Researcher: An exposed strand edge needs backbone hydrogen bonds, while the surface beside it mixes nonpolar side chains with acidic ones. How can a minibinder satisfy both on ribosomal protein L11 methyltransferase?

The target is: MQFQFNSNSSVMGTENVAERIEEMVRQKLARYEERLTRVEVHVADENGSKHGADDKHCTIEARPRGGKPIGVTEKAAKVDDAARKAANTLAQRLERHFGKGEKHRHEPRPDKVL

The starting binder is: GPRWYRVVLILDNPDIEDLNRALSLAQGAYPFRAYVFNVGGRATAYLKFDARGLSPAEIERRARRIAEEVVREYRRLTA

Modeller: All structures and binding effects here are computed estimates, untested by experiment. The binder's second strand pairs with target Phe3, Phe5 and Ser7. Its first helix lies alongside, and its basic residues meet the target's helical glutamates.

Researcher: What do R6N, L23S and Q27V do?

Modeller: They are predicted to be strongly deleterious. No reliable pose emerges, possibly because the first strand gives up its salt bridge to target Glu15, while the helix loses side chains that meet target Gln2, Phe3, Gln4 and Arg38.

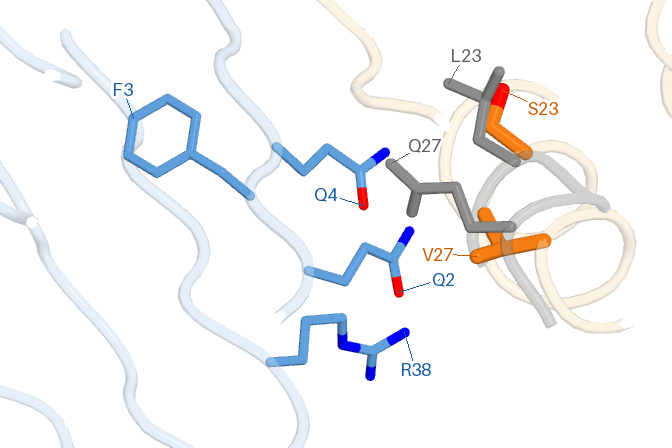
Q27V and L23S near target Gln2, Gln4 and Arg38, with old side chains gray, new ones orange and target residues blue. These views use one predicted model apiece and draw its polar contacts as dashes; the description keeps to bonds found in a majority of the models.

Researcher: And R33Y with Y35F, on the second strand?

Modeller: That design greatly underperforms in silico. Its placement is uncertain, but neither the charge nor the hydroxyl that engages target Glu22 remains.

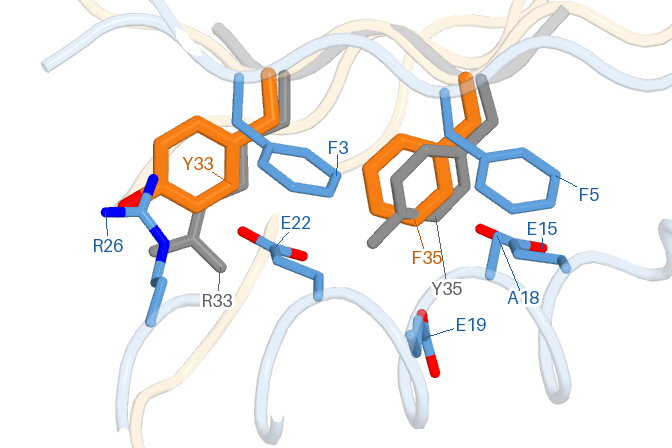
Y35F and R33Y near target Phe3, Phe5 and Glu22.

Researcher: What about L23Y with R33W?

Modeller: The pair is predicted to be highly deleterious. Bulky rings replace the leucine against target Gln4 and the arginine paired with target Glu22. Without a dependable pose, crowding and lost charge pairing are only guesses.

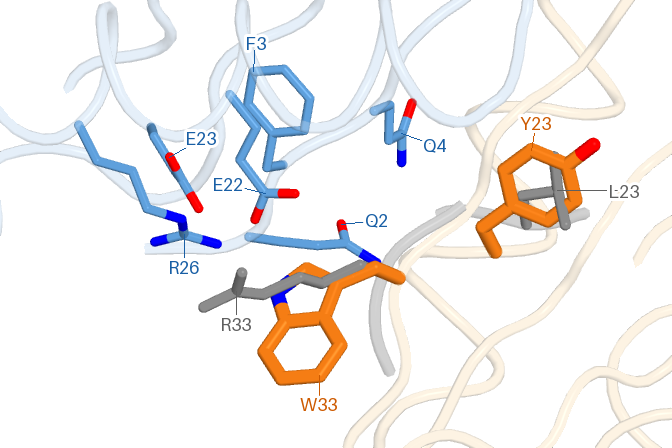
R33W and L23Y near target Gln4 and Glu22.

Researcher: How do N20D, Y35A and N38T fare?

Modeller: They underperform heavily in silico. Binder Tyr35 spans target Phe3, Phe5, Glu15, Ala18 and Glu19, whereas alanine reaches only Phe3. The binder shifts, its Asp20 pairing with target Arg38 and its Thr38 hydrogen-bonding to target Asn6. These polar gains apparently cannot replace the ring's broad packing.

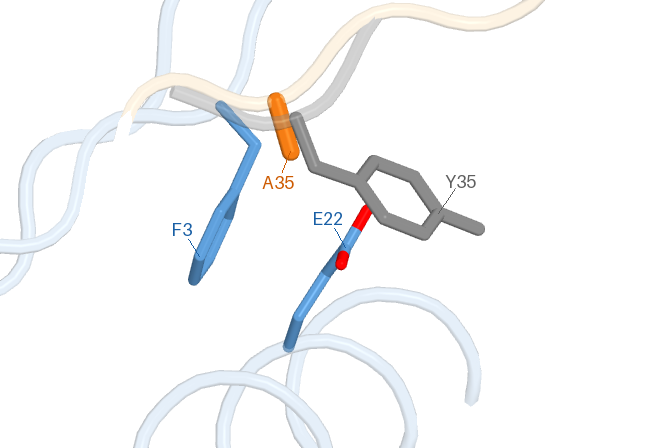
Y35A near target Phe3 and Glu22, with the old binder superimposed on the new pose.

Researcher: And L9I, Q27R and V36I?

Modeller: The prediction is deleterious. Binder Arg27 hydrogen-bonds to target Gln4 instead of Arg38, and binder Ala34 loses its backbone bond to target Phe3, perhaps loosening the strand pairing. Binder Ile36 keeps valine's contacts, and position 9 makes no lasting ones.

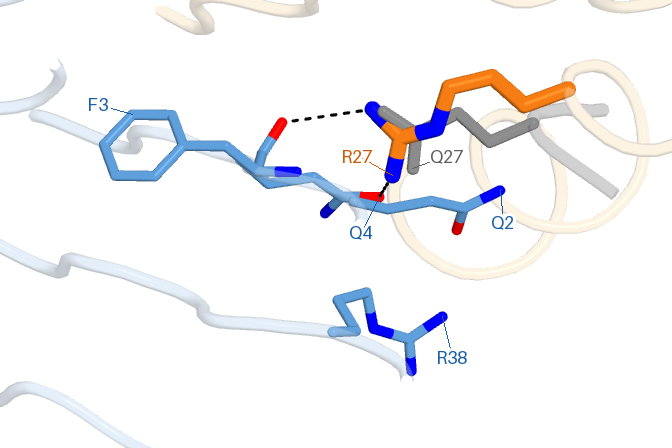
Q27R near target Gln2, Gln4 and Arg38.

Researcher: What happens with L23F and F37Y?

Modeller: The design underperforms by a wide margin in silico. Binder Tyr37 gains a hydrogen bond to the backbone of target Gly13 but leaves Ser7, while binder Phe23 only grazes target Gln4. Binder Gln27 also loses hydrogen bonds, suggesting that the extra bulk disturbs the fit.

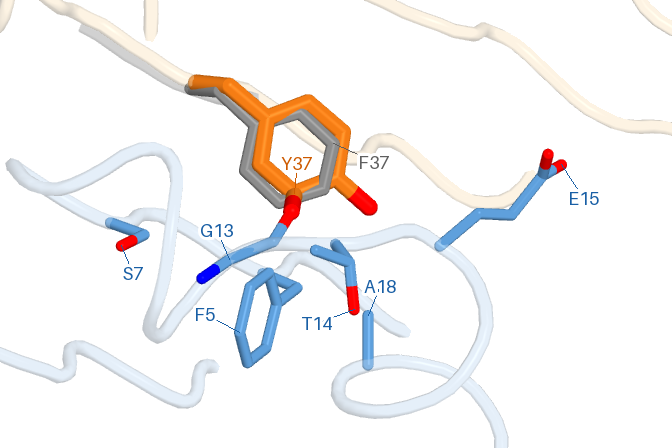
F37Y near target Phe5, Ser7 and Gly13.

Researcher: What about N20D, G28Y and N38G?

Modeller: Together they are predicted to be deleterious. Binder position 20, previously peripheral, now hydrogen-bonds to target Gln4 and Asn6, but nearby Glu40 may repel its charge. Binder Tyr28 adds little contact, and Gly38 keeps its backbone pairing. Losing the bonds from binder Ser24 to target Arg38 and binder Ala34 to target Phe3 may also matter.

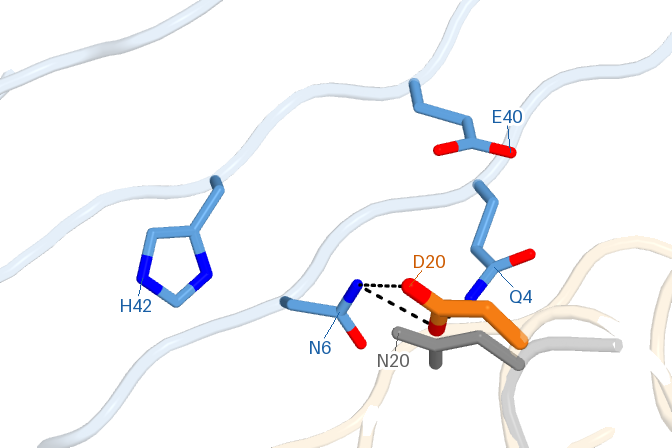
N20D near target Gln4, Asn6 and Glu40.

Researcher: And Y46R with K48Y, on the third strand?

Modeller: This swap is predicted to be strongly deleterious. Binder Arg46 forms a salt bridge with target Glu15, and binder Tyr48 hydrogen-bonds to it. The original lysine bridges both target Glu15 and Glu19, so the charge seems better placed at 48.

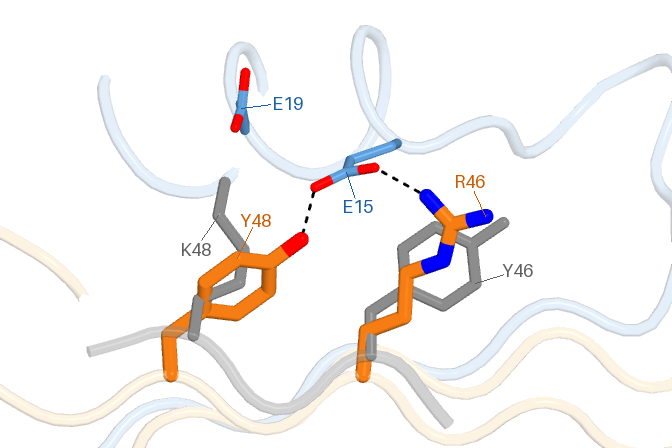
K48Y and Y46R near target Glu15 and Glu19.

Researcher: What follows from Q27E and A34F?

Modeller: They underperform severely in silico. Binder Phe34 rests against target Gln4 but lacks alanine's backbone bonds to Phe3 and Phe5, suggesting that the ring disrupts the pairing. Binder Glu27 holds on to target Gln2 but not Phe3 or Arg38.

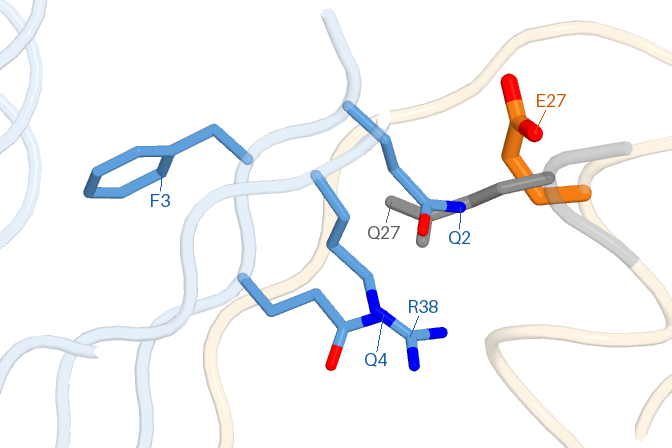
Q27E near target Gln2, Phe3 and Arg38.

Researcher: And Q27M with V71E?

Modeller: This design outperforms the start in silico and becomes the parent sequence. Methionine gives up glutamine's hydrogen bonds and simply lies against target Gln2, which binder Ser24 now hydrogen-bonds. A flexible nonpolar chain may let the helix settle differently. Binder Glu71, in the second helix, has no steady target contact, but its share cannot be separated.

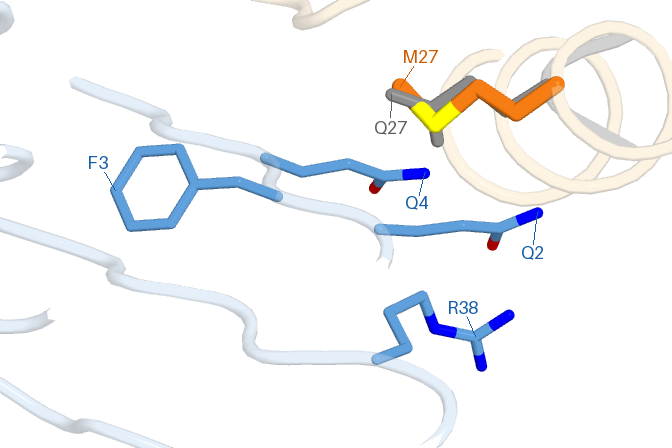
Q27M near target Gln2, Phe3 and Arg38.

Researcher: How about S24D and Y46F?

Modeller: They are predicted to be highly deleterious. Binder Asp24 gains salt bridges to target Arg38 and Arg63 but loses serine's bonds to Gln2. Binder Phe46 still touches target Glu15. Stripping water from a carboxylate may cost more than the bridges return.

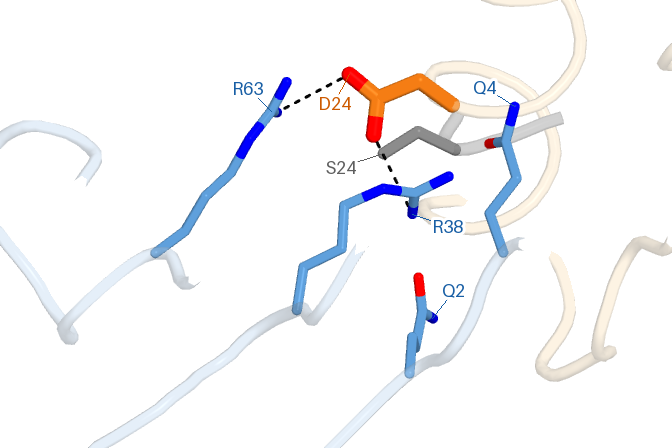
S24D near target Gln2, Arg38 and Arg63.

Researcher: And V36S with F37V?

Modeller: The pair greatly underperforms the parent sequence in silico. Binder Ser36 preserves the backbone pairing, but Val37 reaches only target Ser10 and Gly13, abandoning Phe5, Ser7 and Thr14. Reduced packing and serine's weaker preference for strands could both contribute.

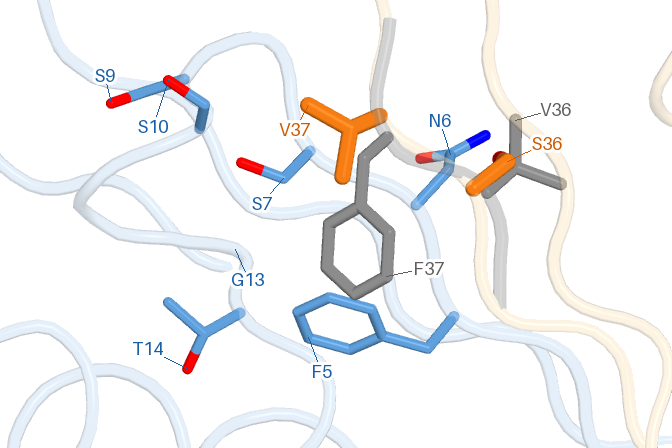
F37V and V36S near target Phe5, Ser7 and Gly13.

Researcher: What do W4H, I16E and V39E do?

Modeller: They are predicted to be beneficial, and all three enter the parent sequence. Where valine rests against target Ser9 and Ser10, binder Glu39 both touches and hydrogen-bonds to Ser10, plausibly suiting this polar loop. Binder Asn38 adds a bond to the backbone of target Ser7, and binder Arg33 now meets target Phe3. Binder His4 and Glu16 make little or no contact, though no substitution is isolated.

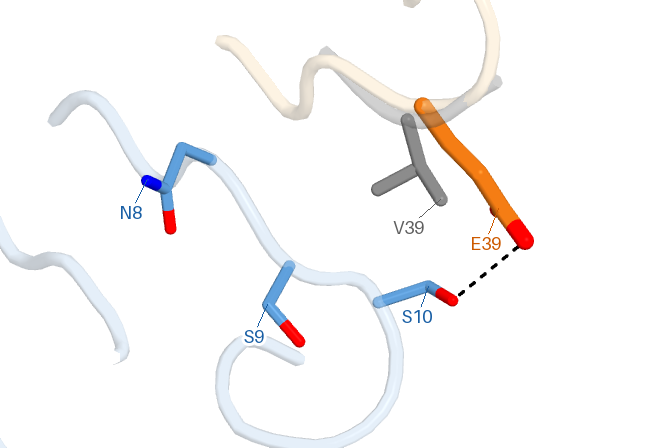
V39E near target Asn8, Ser9 and Ser10.

Researcher: And M27E with N38H?

Modeller: That design underperforms sharply in silico. Histidine keeps the backbone pairing with target Ser7 but loses asparagine's additional bond. Binder Glu27 still lies against target Gln2, yet binder Ser24 loses its bonds there. Either loss may contribute.

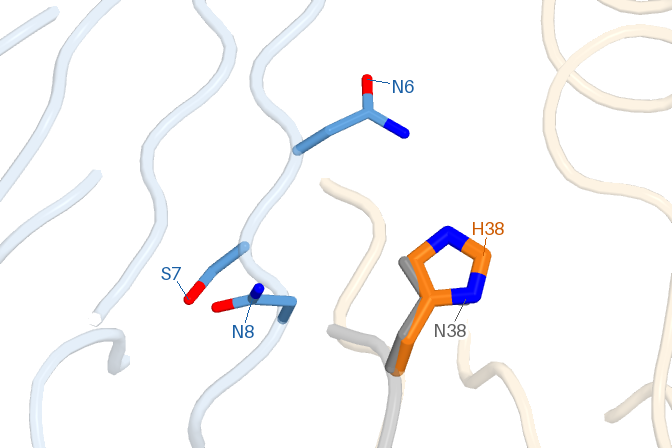
N38H near target Asn6, Ser7 and Asn8.

Researcher: What about M27E with F37Q?

Modeller: The prediction is strongly deleterious. There is no trustworthy pose to inspect, but polar side chains replace the methionine against target Gln2 and the ring over target Phe5, probably sacrificing nonpolar packing.

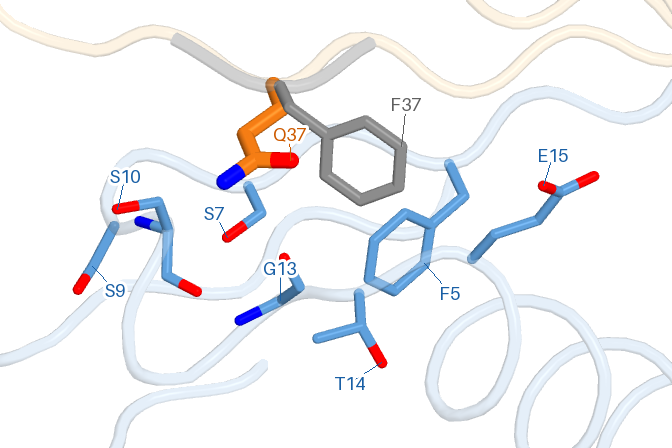
F37Q near target Phe5, Gly13 and Thr14, with the variant superimposed on the earlier pose.

Researcher: And Y35L, Y46E and K48H?

Modeller: They underperform heavily in silico. Binder Leu35 reaches only target Ala18, binder His48 loses lysine's salt bridges, and binder Glu46 puts negative charge beside target Glu15. Both shape and charge appear less well matched to the target helix.

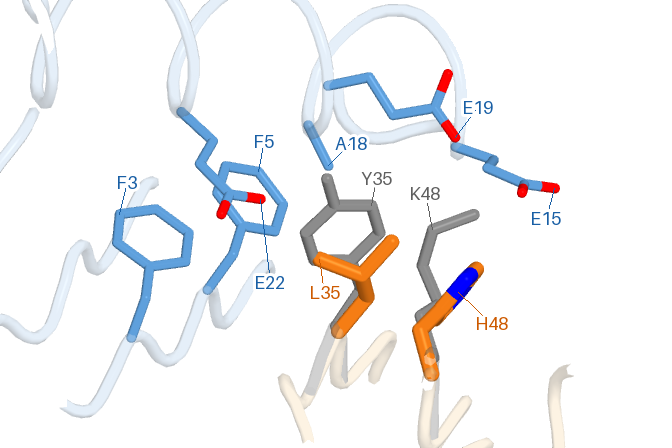
Y35L and K48H near target Glu15, Ala18 and Glu19.

Researcher: Which design is best overall?

Modeller: The one carrying W4H, I16E, Q27M, V39E and V71E, which far outperforms the start in silico and has a confidently modelled interface.

Its sequence is: GPRHYRVVLILDNPDEEDLNRALSLAMGAYPFRAYVFNEGGRATAYLKFDARGLSPAEIERRARRIAEEVEREYRRLTA

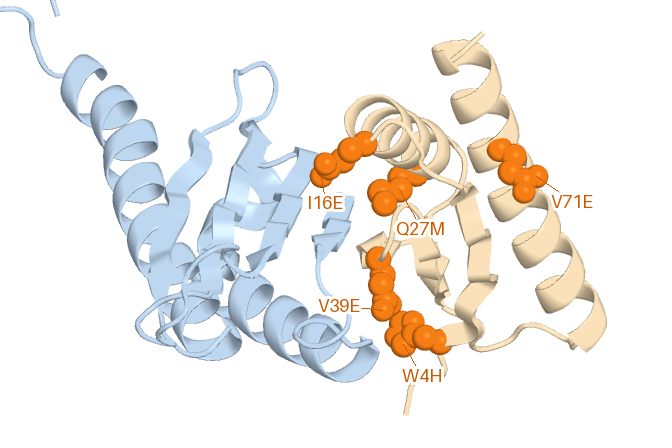
The final complex, with the target pale blue, the binder pale orange and substituted side chains as orange spheres.

Researcher: So what does this target want?

Modeller: The predictions favor a binder strand paired through Ala34, Val36 and Asn38, with Tyr35 and Phe37 covering the surface around target Phe5. They favor positive charges at binder positions 6, 33 and 48 facing the target's glutamates, with Tyr46 alongside. At the edges, they prefer binder Leu23 against target Gln4, binder Ser24 and Met27 by target Gln2, and a hydrogen-bonding residue at 39 by target Ser10.

Because substitutions come in groups, each preference is an inference. The predictions argue against shrinking the binder's central aromatics, adding bulk at 23 or 34, and placing acids at 24, 27 or 46. A new hydrogen bond or salt bridge seems a poor trade when it costs central packing or strand pairing.